The target is a FaeA/PapI family transcriptional regulator from Enterobacteriaceae, with this sequence: MTSLFNMIDANRDNLSNSSGSILQGKMHTVLMVVCGAGEEGLTTREIAELSDMSVYAARNWLLKLEEEGHIYKSSRPRNTTWHVILR

The starting binder is an antibody Fv, made of the variable domains of a heavy chain (HC) and a light chain (LC): VH: QVQLVQSGAEVRKPGASVKVSCKASGDNFRNYFISWVRQAPGQGLEWMGSIFGLYDFQAYAQKFQGRVTITADESTSTAYMELSSLRSEDTAIYYCARSKSLYGGPESWGKGTLVTVSS VL: DIQMTQSPSTLSASIGDRVTITCRASEGIRNYLAWYQQKPGKAPKLLIYKASTLQSGAPSRFSGSGSGTDFTLTISSLQPDDFATYYCQQNYLFPLTFGGGTKLEIK

Folding the sequences together gives this model.
Amino acid sequence: MTSLFNMIDANRDNLSNSSGSILQGKMHTVLMVVCGAGEEGLTTREIAELSDMSVYAARNWLLKLEEEGHIYKSSRPRNTTWHVILR
Amino acid sequence: QVQLVQSGAEVRKPGASVKVSCKASGDNFRNYFISWVRQAPGQGLEWMGSIFGLYDFQAYAQKFQGRVTITADESTSTAYMELSSLRSEDTAIYYCARSKSLYGGPESWGKGTLVTVSS
Amino acid sequence: DIQMTQSPSTLSASIGDRVTITCRASEGIRNYLAWYQQKPGKAPKLLIYKASTLQSGAPSRFSGSGSGTDFTLTISSLQPDDFATYYCQQNYLFPLTFGGGTKLEIK
Repeated sequence: MTSLFNMIDANRDNLSNSSGSILQGKMHTVLMVVCGAGEEGLTTREIAELSDMSVYAARNWLLKLEEEGHIYKSSRPRNTTWHVILR
Repeated sequence: QVQLVQSGAEVRKPGASVKVSCKASGDNFRNYFISWVRQAPGQGLEWMGSIFGLYDFQAYAQKFQGRVTITADESTSTAYMELSSLRSEDTAIYYCARSKSLYGGPESWGKGTLVTVSS
Repeated sequence: DIQMTQSPSTLSASIGDRVTITCRASEGIRNYLAWYQQKPGKAPKLLIYKASTLQSGAPSRFSGSGSGTDFTLTISSLQPDDFATYYCQQNYLFPLTFGGGTKLEIK
């Protein structure tokens, strides 16, 4: 079992974001991976690999996290990267 | 240049617990990873766990799961590592380290805290 | 867990030598590999991250290469300040495992 599963287990309790929403399950996992990216960010494919899910599933979670104000994407011509919104 | 100031050396008996602190200078403590790495005398480095304060998410090496708790106090810019059910094999220097990302590795390290476990 | 195997465990070399230290991962880690230098009684110091990116302030005689499973740290011309123990660490998947270290000694 990989260390990502240990991280997921440690956060099985629900988390509140700044708007009071509760992050659960796979959405929480994807957010944790983006937080690990730092200033360089990660592409959707990298996040899918690190989250152990399809690129399609990862993209859907990323769009939802963006809509909820947790992450943003960089405006790059060829390699969109995702970044956590720091507060 | 960020400084990480760790609490002083500790001596404990087997079965006890120890809590080591790591105070960071500067702002925005919650936006960095704090990792705990230990080194037994004459041995290599061993990652124990990490915390990211913004979302209070934590990861631990499975070897320490159930015995280690890593926490962070944003108001004092201080991270803590508590290790319970101590054994003689837990005698080591415990380092905290700060990084901007997990995938780039820590760029700042504390000086270490010696924890000695002896009967 | 991803095991990191460093070789050699001990290396003797002379000032001016070109030194190569290797690190092998038990499974692919892309380029998420860091190199650290540690002197006795001191905390580790980051030298290289992402396999080949030199950390700010690290001497240019240090370089890193590799991807996937096989990685090297090279010191182009060994200086007295370089006698230390060197560790690799993968930071691709938790747990963020270290190699066993390579002690670089004066010949």

The site centres on a helical stretch of the target running from Leu31 through Met32, Cys35 and Gly36 to Ala37. Around it lie His70 and Leu86 in loops, the nonpolar Leu42 and Leu50, and the acidic Glu39, Glu40 and Glu49. Binder residues carry the prefix HC or LC, and unprefixed residues belong to the target. Numbering runs sequentially along each chain and follows no antibody scheme.

In the starting complex, HC Phe33, HC Phe52, HC Tyr55 and HC Phe57 gather around Cys35, while CDR-H3 lies against Gly36. LC Arg30 and LC Lys50 form salt bridges with Glu49 and Glu40, respectively. All structures and binding outcomes here are computed, not measured. Each design is built on and compared with the best one so far, which we call the template.

We begin with HC Ala59 to Leu. In this variant, the association with the target is predicted to be stronger than in the starting template. The alanine, in CDR-H2, has no steady contact with the target, whereas leucine reaches Ile8 and Met32. Both partners are nonpolar, so the likely explanation is that the longer side chain buries hydrophobic surface that a methyl group cannot reach. The mutation joins the template.

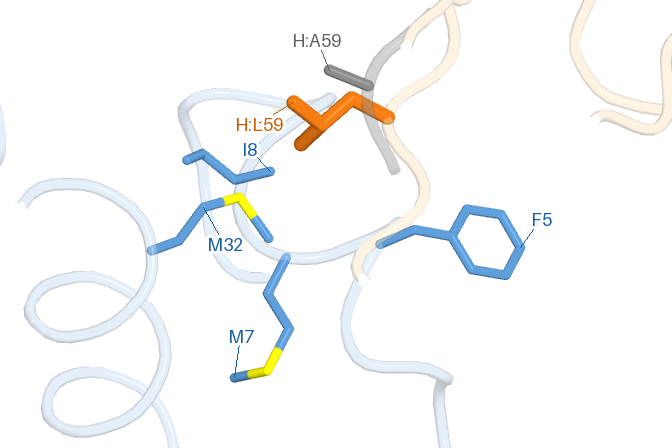
HC Ala59 to Leu, with the old side chain in gray, the new one in orange, and target residues Phe5, Met7, Ile8 and Met32 in blue. These views use one predicted model apiece and draw its polar contacts as dashes; the text counts only contacts that most of the models share.

The HC Phe33 to Trp variant shows better predicted binding. Phenylalanine at this CDR-H1 position rests against Cys35 and Gly36. Tryptophan keeps both contacts and adds a hydrogen bond to the backbone of Cys35. Its indole ring carries an NH donor that phenylalanine lacks, and the gain plausibly comes from adding a polar interaction without giving up aromatic packing. This mutation is also carried forward.

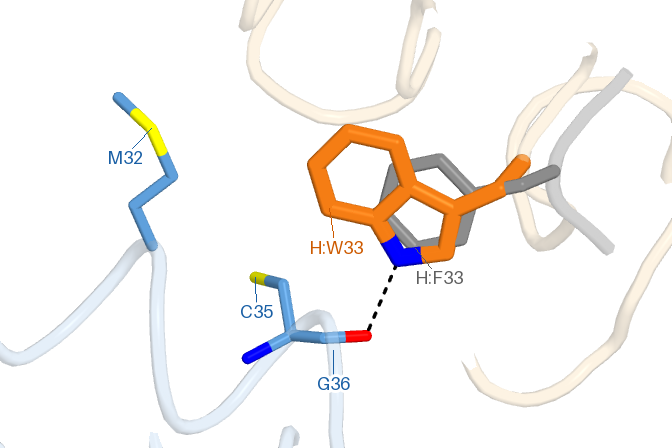
HC Phe33 to Trp, beside target Met32, Cys35 and Gly36.

HC Tyr55 to Ile appears, in the model, to impair binding severely. The tyrosine, in CDR-H2, lies against Leu31, Cys35 and His70 and hydrogen-bonds to His70. Isoleucine holds no steady contact, and the binder shifts. CDR-H3 picks up contacts with Val33 and Ala37, while HC Phe57 loses Leu31. A short, branched side chain with no hydroxyl probably replaces neither the reach of the ring nor its hydrogen bond. The template keeps its tyrosine.

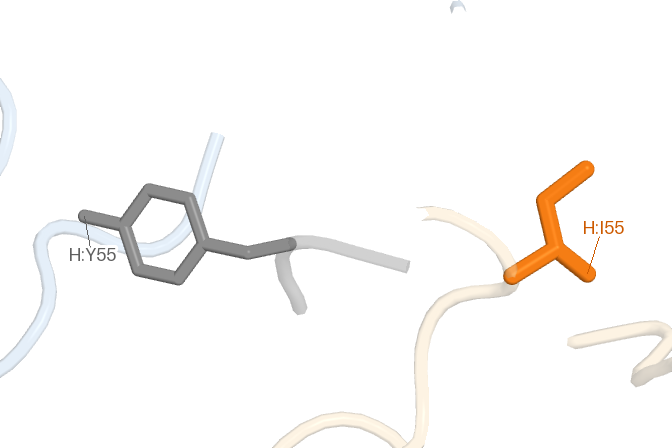
HC Tyr55 to Ile, with the previous binder superimposed on the new pose and no target residue near enough to draw.

The next design combines HC Leu54 to Gly, LC Lys50 to His and LC Tyr92 to Arg. Our calculations indicate that this set disfavors complex formation. In CDR-H2, the packing of HC Leu54 on Leu86 dwindles to a glancing contact with Leu86 and Arg87. In CDR-L2, histidine, shorter than lysine and mostly uncharged, loses the salt bridge to Glu40. In CDR-L3, arginine gives up the tyrosine's contact with Leu50 and only grazes Glu49.

Elsewhere, HC Phe52 and HC Tyr55 find new contacts, but HC Lys100 loses its salt bridge to Glu39. Each mutation removes an interaction, so we cannot blame any one alone. None is kept.

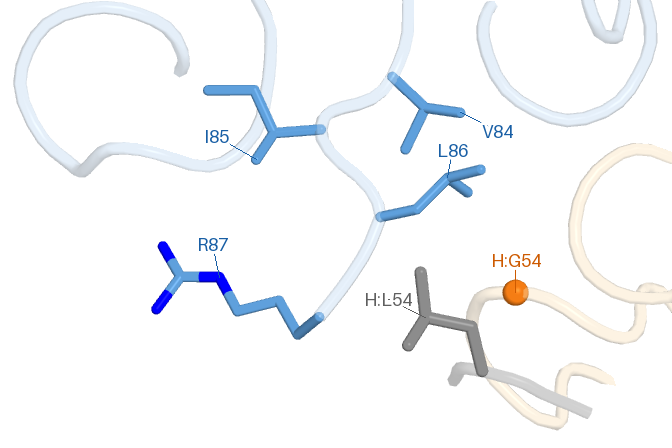
HC Leu54 to Gly, with target Val84, Ile85, Leu86 and Arg87.

For HC Gln58 to Thr, the predicted outcome is essentially no change in affinity. This CDR-H2 glutamine has no stable partner on the target, and threonine merely brushes Met32. Little seems to be lost or gained, and the template stays as it is.

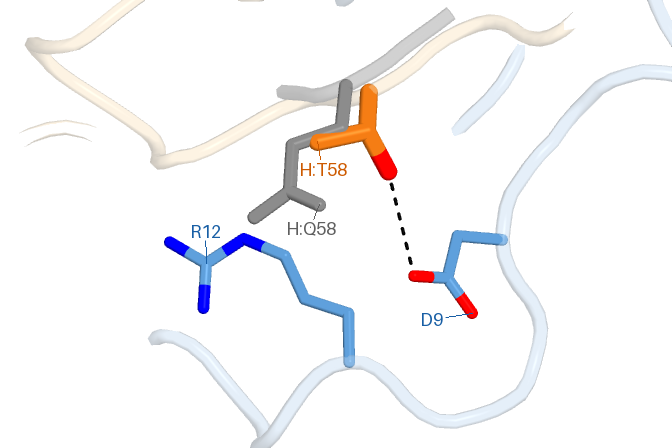
HC Gln58 to Thr, with target Asp9 and Arg12.

What HC Leu102 to Ile does, basically, is leave predicted binding as it was. Either residue at this CDR-H3 position sits against Gly36 and forms a backbone-to-backbone hydrogen bond with it. A main-chain bond needs no particular side chain, which may be why the two isomers serve equally well. The template retains leucine after this comparison.

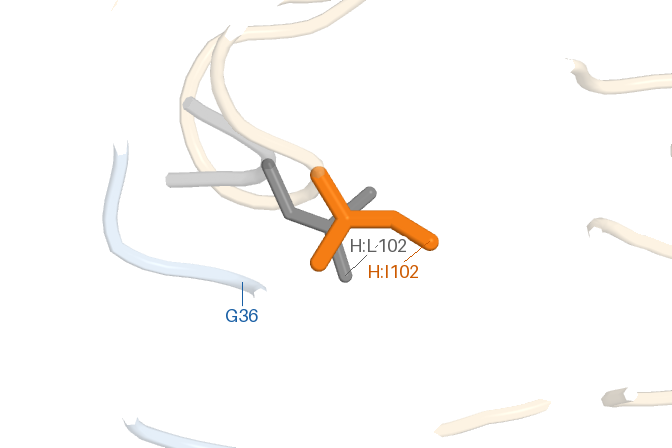
HC Leu102 to Ile, next to target Gly36.

Now consider HC Lys100 to Glu, HC Ser101 to Ala and HC Leu102 to Ile together, all in CDR-H3. In this variant, the hold on the target is predicted to be stronger than in the template. HC Lys100 forms a salt bridge with Glu39, whereas glutamate packs against Gly38 and Glu39 and brings like charges close together. Alanine trades the serine's hydrogen bond to the Gly36 backbone for nonpolar contact with Ala37. Isoleucine preserves the interactions with Gly36. The pose shifts, and LC Phe94 leaves Leu4.

These contacts do not readily explain the gain, since losing a salt bridge and a hydrogen bond would normally be costly. The loop may simply fit better in its new position. The isoleucine is neutral on its own, but the other two mutations are not isolated, so the credit belongs to the set. All three enter the template.

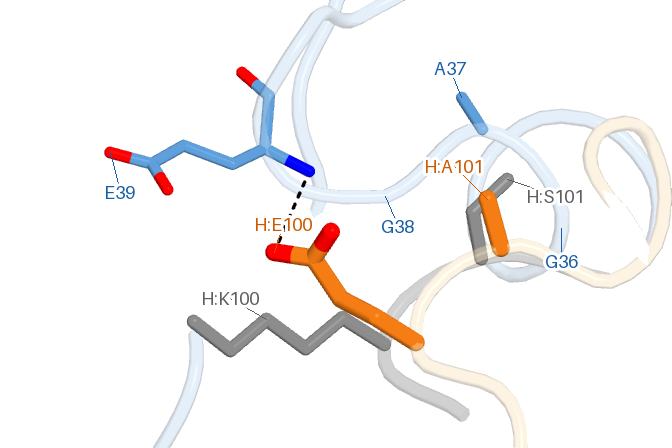
HC Lys100 to Glu and HC Ser101 to Ala, along target Gly36, Ala37, Gly38 and Glu39.

The variant with HC Leu59 to Arg, HC Tyr103 to Ile and LC Arg30 to Glu shows far poorer predicted binding. No reliable pose emerges, so we can reason only from the template's contacts. There, HC Leu59 touches Met32, and LC Arg30 in CDR-L1 pairs with Glu49. HC Tyr103 in CDR-H3 lies across Val33, Gly36, Leu42 and Leu50, with a main-chain hydrogen bond to Gly36. The mutations would put a charge on a nonpolar contact, remove a broad ring and set one acid against another. Any of these could contribute, and the design is dropped.

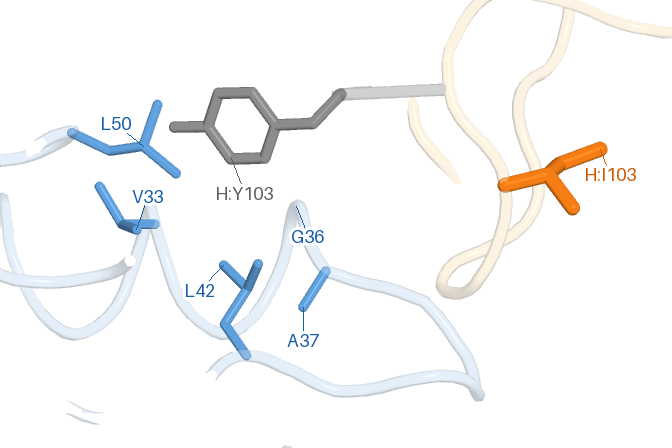
HC Tyr103 to Ile, with the variant overlaid on the earlier design's pose, near target Val33, Gly36, Ala37, Leu42 and Leu50.

Combining HC Phe52 to Arg, HC Tyr55 to Ile and LC Arg30 to Lys appears to impair modelled binding greatly. In CDR-H2, arginine leaves the phenylalanine's place on Cys35 to touch Gly38 and hydrogen-bond to the Ala37 backbone. Isoleucine contacts Cys35 and Leu86 but lacks the tyrosine's interactions with Phe5, Leu31 and His70. The LC salt bridge moves from Glu49 to Asp52.

As the binder shifts, HC Trp33 and HC Tyr103 gain hydrogen bonds to the target backbone, but CDR-H1 loses interactions with Met32, Leu86 and Arg87. The result agrees with the earlier loss of HC Tyr55 alone, although the other mutations may add to it. The template is unchanged.

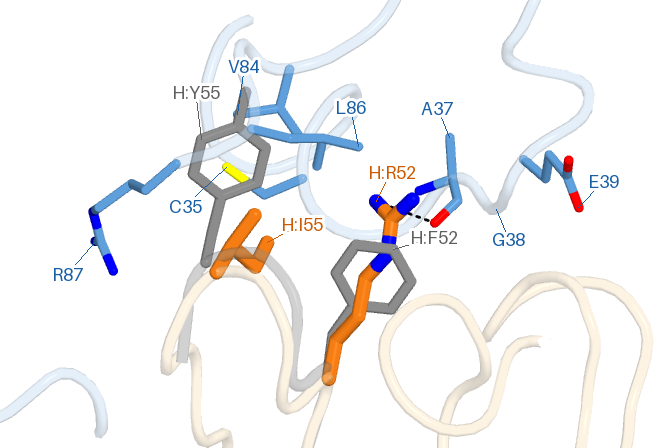
HC Tyr55 to Ile and HC Phe52 to Arg, with the previous binder superimposed on the new pose, near target residues including Cys35, Ala37, Gly38 and Leu86.

For HC Gly53 to Glu, our calculations indicate a roughly neutral effect on complex formation. The pose moves, but neither residue at this CDR-H2 position makes lasting contact with the target. The added charge presumably has little to interact with. The mutation is not adopted.

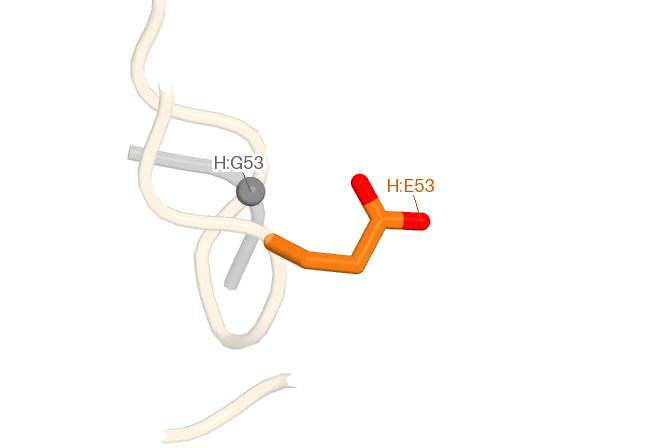
HC Gly53 to Glu, with no target residue close enough to show.

With HC Gly53 to Ser, the prediction is again about the same affinity. Serine, like glycine, stays clear of the target. In the shifted pose, LC Phe94 gains contact with Met7 while HC Leu54 loses Leu86, changes that may offset each other. Glycine stays.

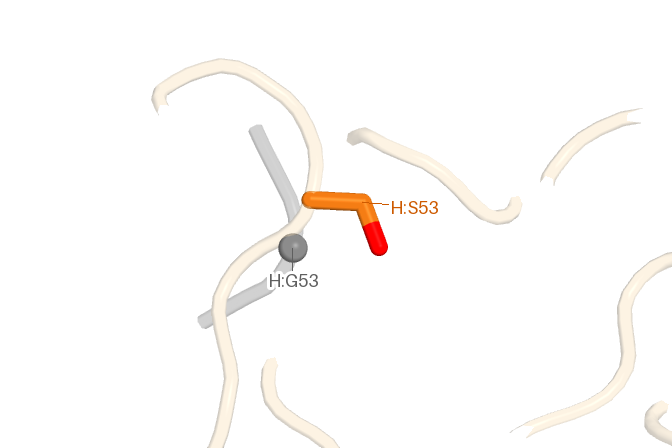
HC Gly53 to Ser, with no target residue within drawing range.

What HC Arg30 to Tyr does is leave computed binding about where it was. This CDR-H1 arginine lies against Arg87 and hydrogen-bonds to its backbone, whereas tyrosine scarcely reaches it. After a shift in pose, however, HC Asn31 bonds to that backbone and HC Glu74 forms a salt bridge with Arg87. Other binder residues thus seem able to make up for the lost contact. The template keeps arginine.

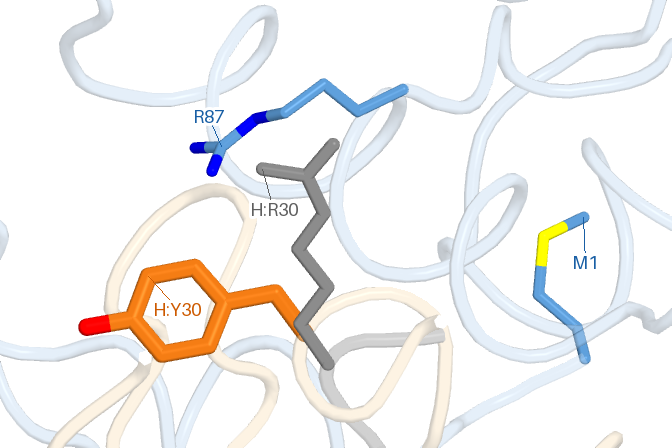
HC Arg30 to Tyr, with target Met1 and Arg87.

In the LC Pro95 to Ala variant, the association is predicted to be weaker than in the template. The proline, in CDR-L3, has no steady target contact, and alanine only skims Met7, yet the binder repositions. HC Phe57 gains Leu15, and LC Phe94 gains Leu4 and Val33. Meanwhile HC Leu54 loses Leu86, HC Glu100 loses Gly38 and HC Tyr103 loses Val33. Proline restricts the backbone, so it may act indirectly by holding a loop shape that helps seat both chains. It is retained.

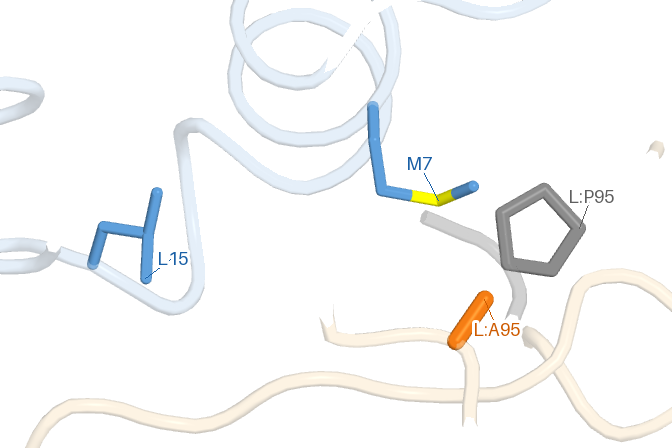
LC Pro95 to Ala, with target Met7 and Leu15.

The HC Glu100 to Asp variant shows practically unchanged predicted binding. The shorter acid still touches Gly38 and replaces the close approach of like charges with a hydrogen bond to the Glu39 backbone. That looks favorable locally, but the pose shifts and HC Trp33 loses Met32, perhaps cancelling any benefit. Glutamate remains in the template.

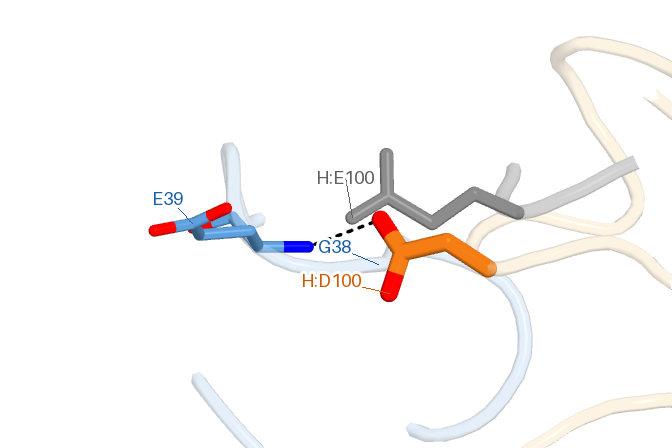
HC Glu100 to Asp, beside target Gly38 and Glu39.

HC Phe57 to Leu appears to have little effect on modelled binding. The CDR-H2 phenylalanine contacts His28, Leu31, Met32 and Cys35, while leucine, in a shifted pose, keeps only Met32 and Cys35. This suggests that nonpolar cover of those two residues is enough here, even without a ring. The mutation is not carried forward.

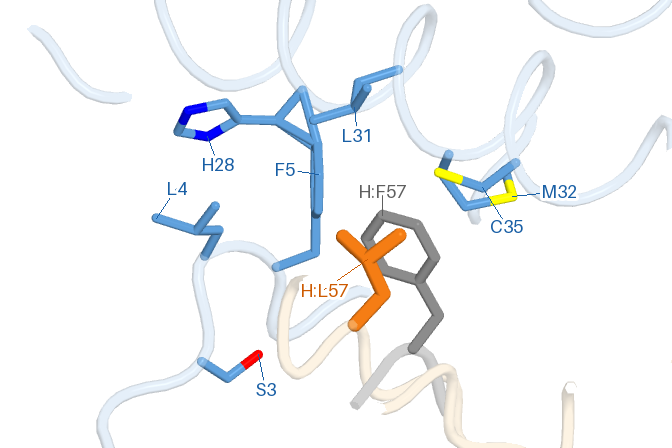
HC Phe57 to Leu, among target residues including Phe5, His28, Leu31, Met32 and Cys35.

For HC Gln58 to Asn, our calculations indicate no appreciable effect on complex formation. Glutamine only grazes Asp9 in the current template, and the shorter asparagine has no steady contact. As with threonine earlier, the position seems to contribute little, and the template stands.

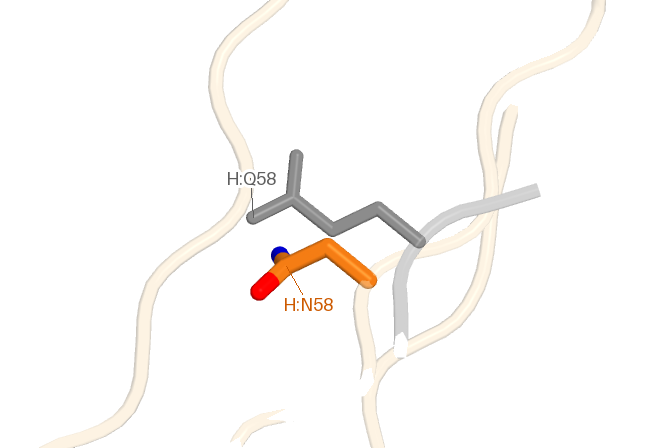
HC Gln58 to Asn, with no target residue near enough to appear.

The best design overall carries HC Phe33 to Trp, HC Ala59 to Leu, HC Lys100 to Glu, HC Ser101 to Ala and HC Leu102 to Ile, with the LC unchanged. It is predicted to bind far better than the starting Fv, and its interface is modelled with confidence. Its sequence is: VH: QVQLVQSGAEVRKPGASVKVSCKASGDNFRNYWISWVRQAPGQGLEWMGSIFGLYDFQLYAQKFQGRVTITADESTSTAYMELSSLRSEDTAIYYCARSEAIYGGPESWGKGTLVTVSS VL: DIQMTQSPSTLSASIGDRVTITCRASEGIRNYLAWYQQKPGKAPKLLIYKASTLQSGAPSRFSGSGSGTDFTLTISSLQPDDFATYYCQQNYLFPLTFGGGTKLEIK

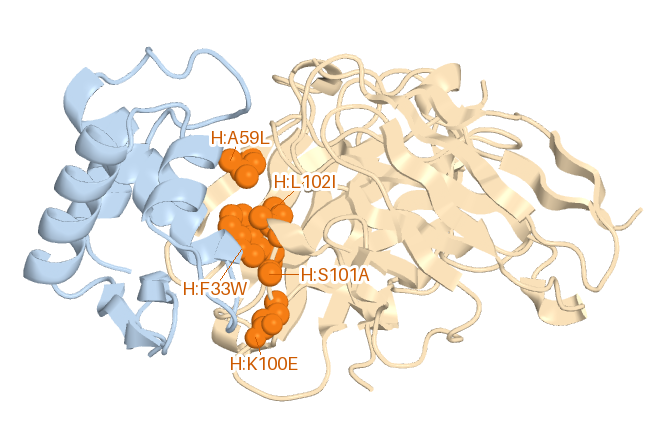
The whole final complex, with the target in pale blue, the binder in pale orange and the side chains that differ from the start as orange spheres.

For this target, the predictions favor aromatic and nonpolar side chains over the helix from Leu31 to Ala37, supported by hydrogen bonds to its backbone. The clearest preferences are tryptophan at HC 33, which packs on and bonds to Cys35, leucine at HC 59 against Met32, and tyrosine at HC 55, which reaches Leu31, Cys35 and His70. HC 57 accepts phenylalanine or leucine. In CDR-H3, the predictions favor glutamate, alanine and isoleucine at HC 100 to 102 as a group, with aspartate an equal alternative at HC 100 and the main-chain bond to Gly36 preserved.

HC Phe52, HC Leu54, HC Tyr103 and LC Tyr92 supply further packing, and LC Arg30 pairs with Glu49. Keeping them is prudent, although they are changed only in combination with other mutations. HC 30, HC 53 and HC 58 tolerate the substitutions tried, without gain. The predictions argue against replacing HC Tyr55 with a short aliphatic residue, against disrupting several packing contacts and charge pairs at once, and against treating LC Pro95 as dispensable because it has no steady contact with the target.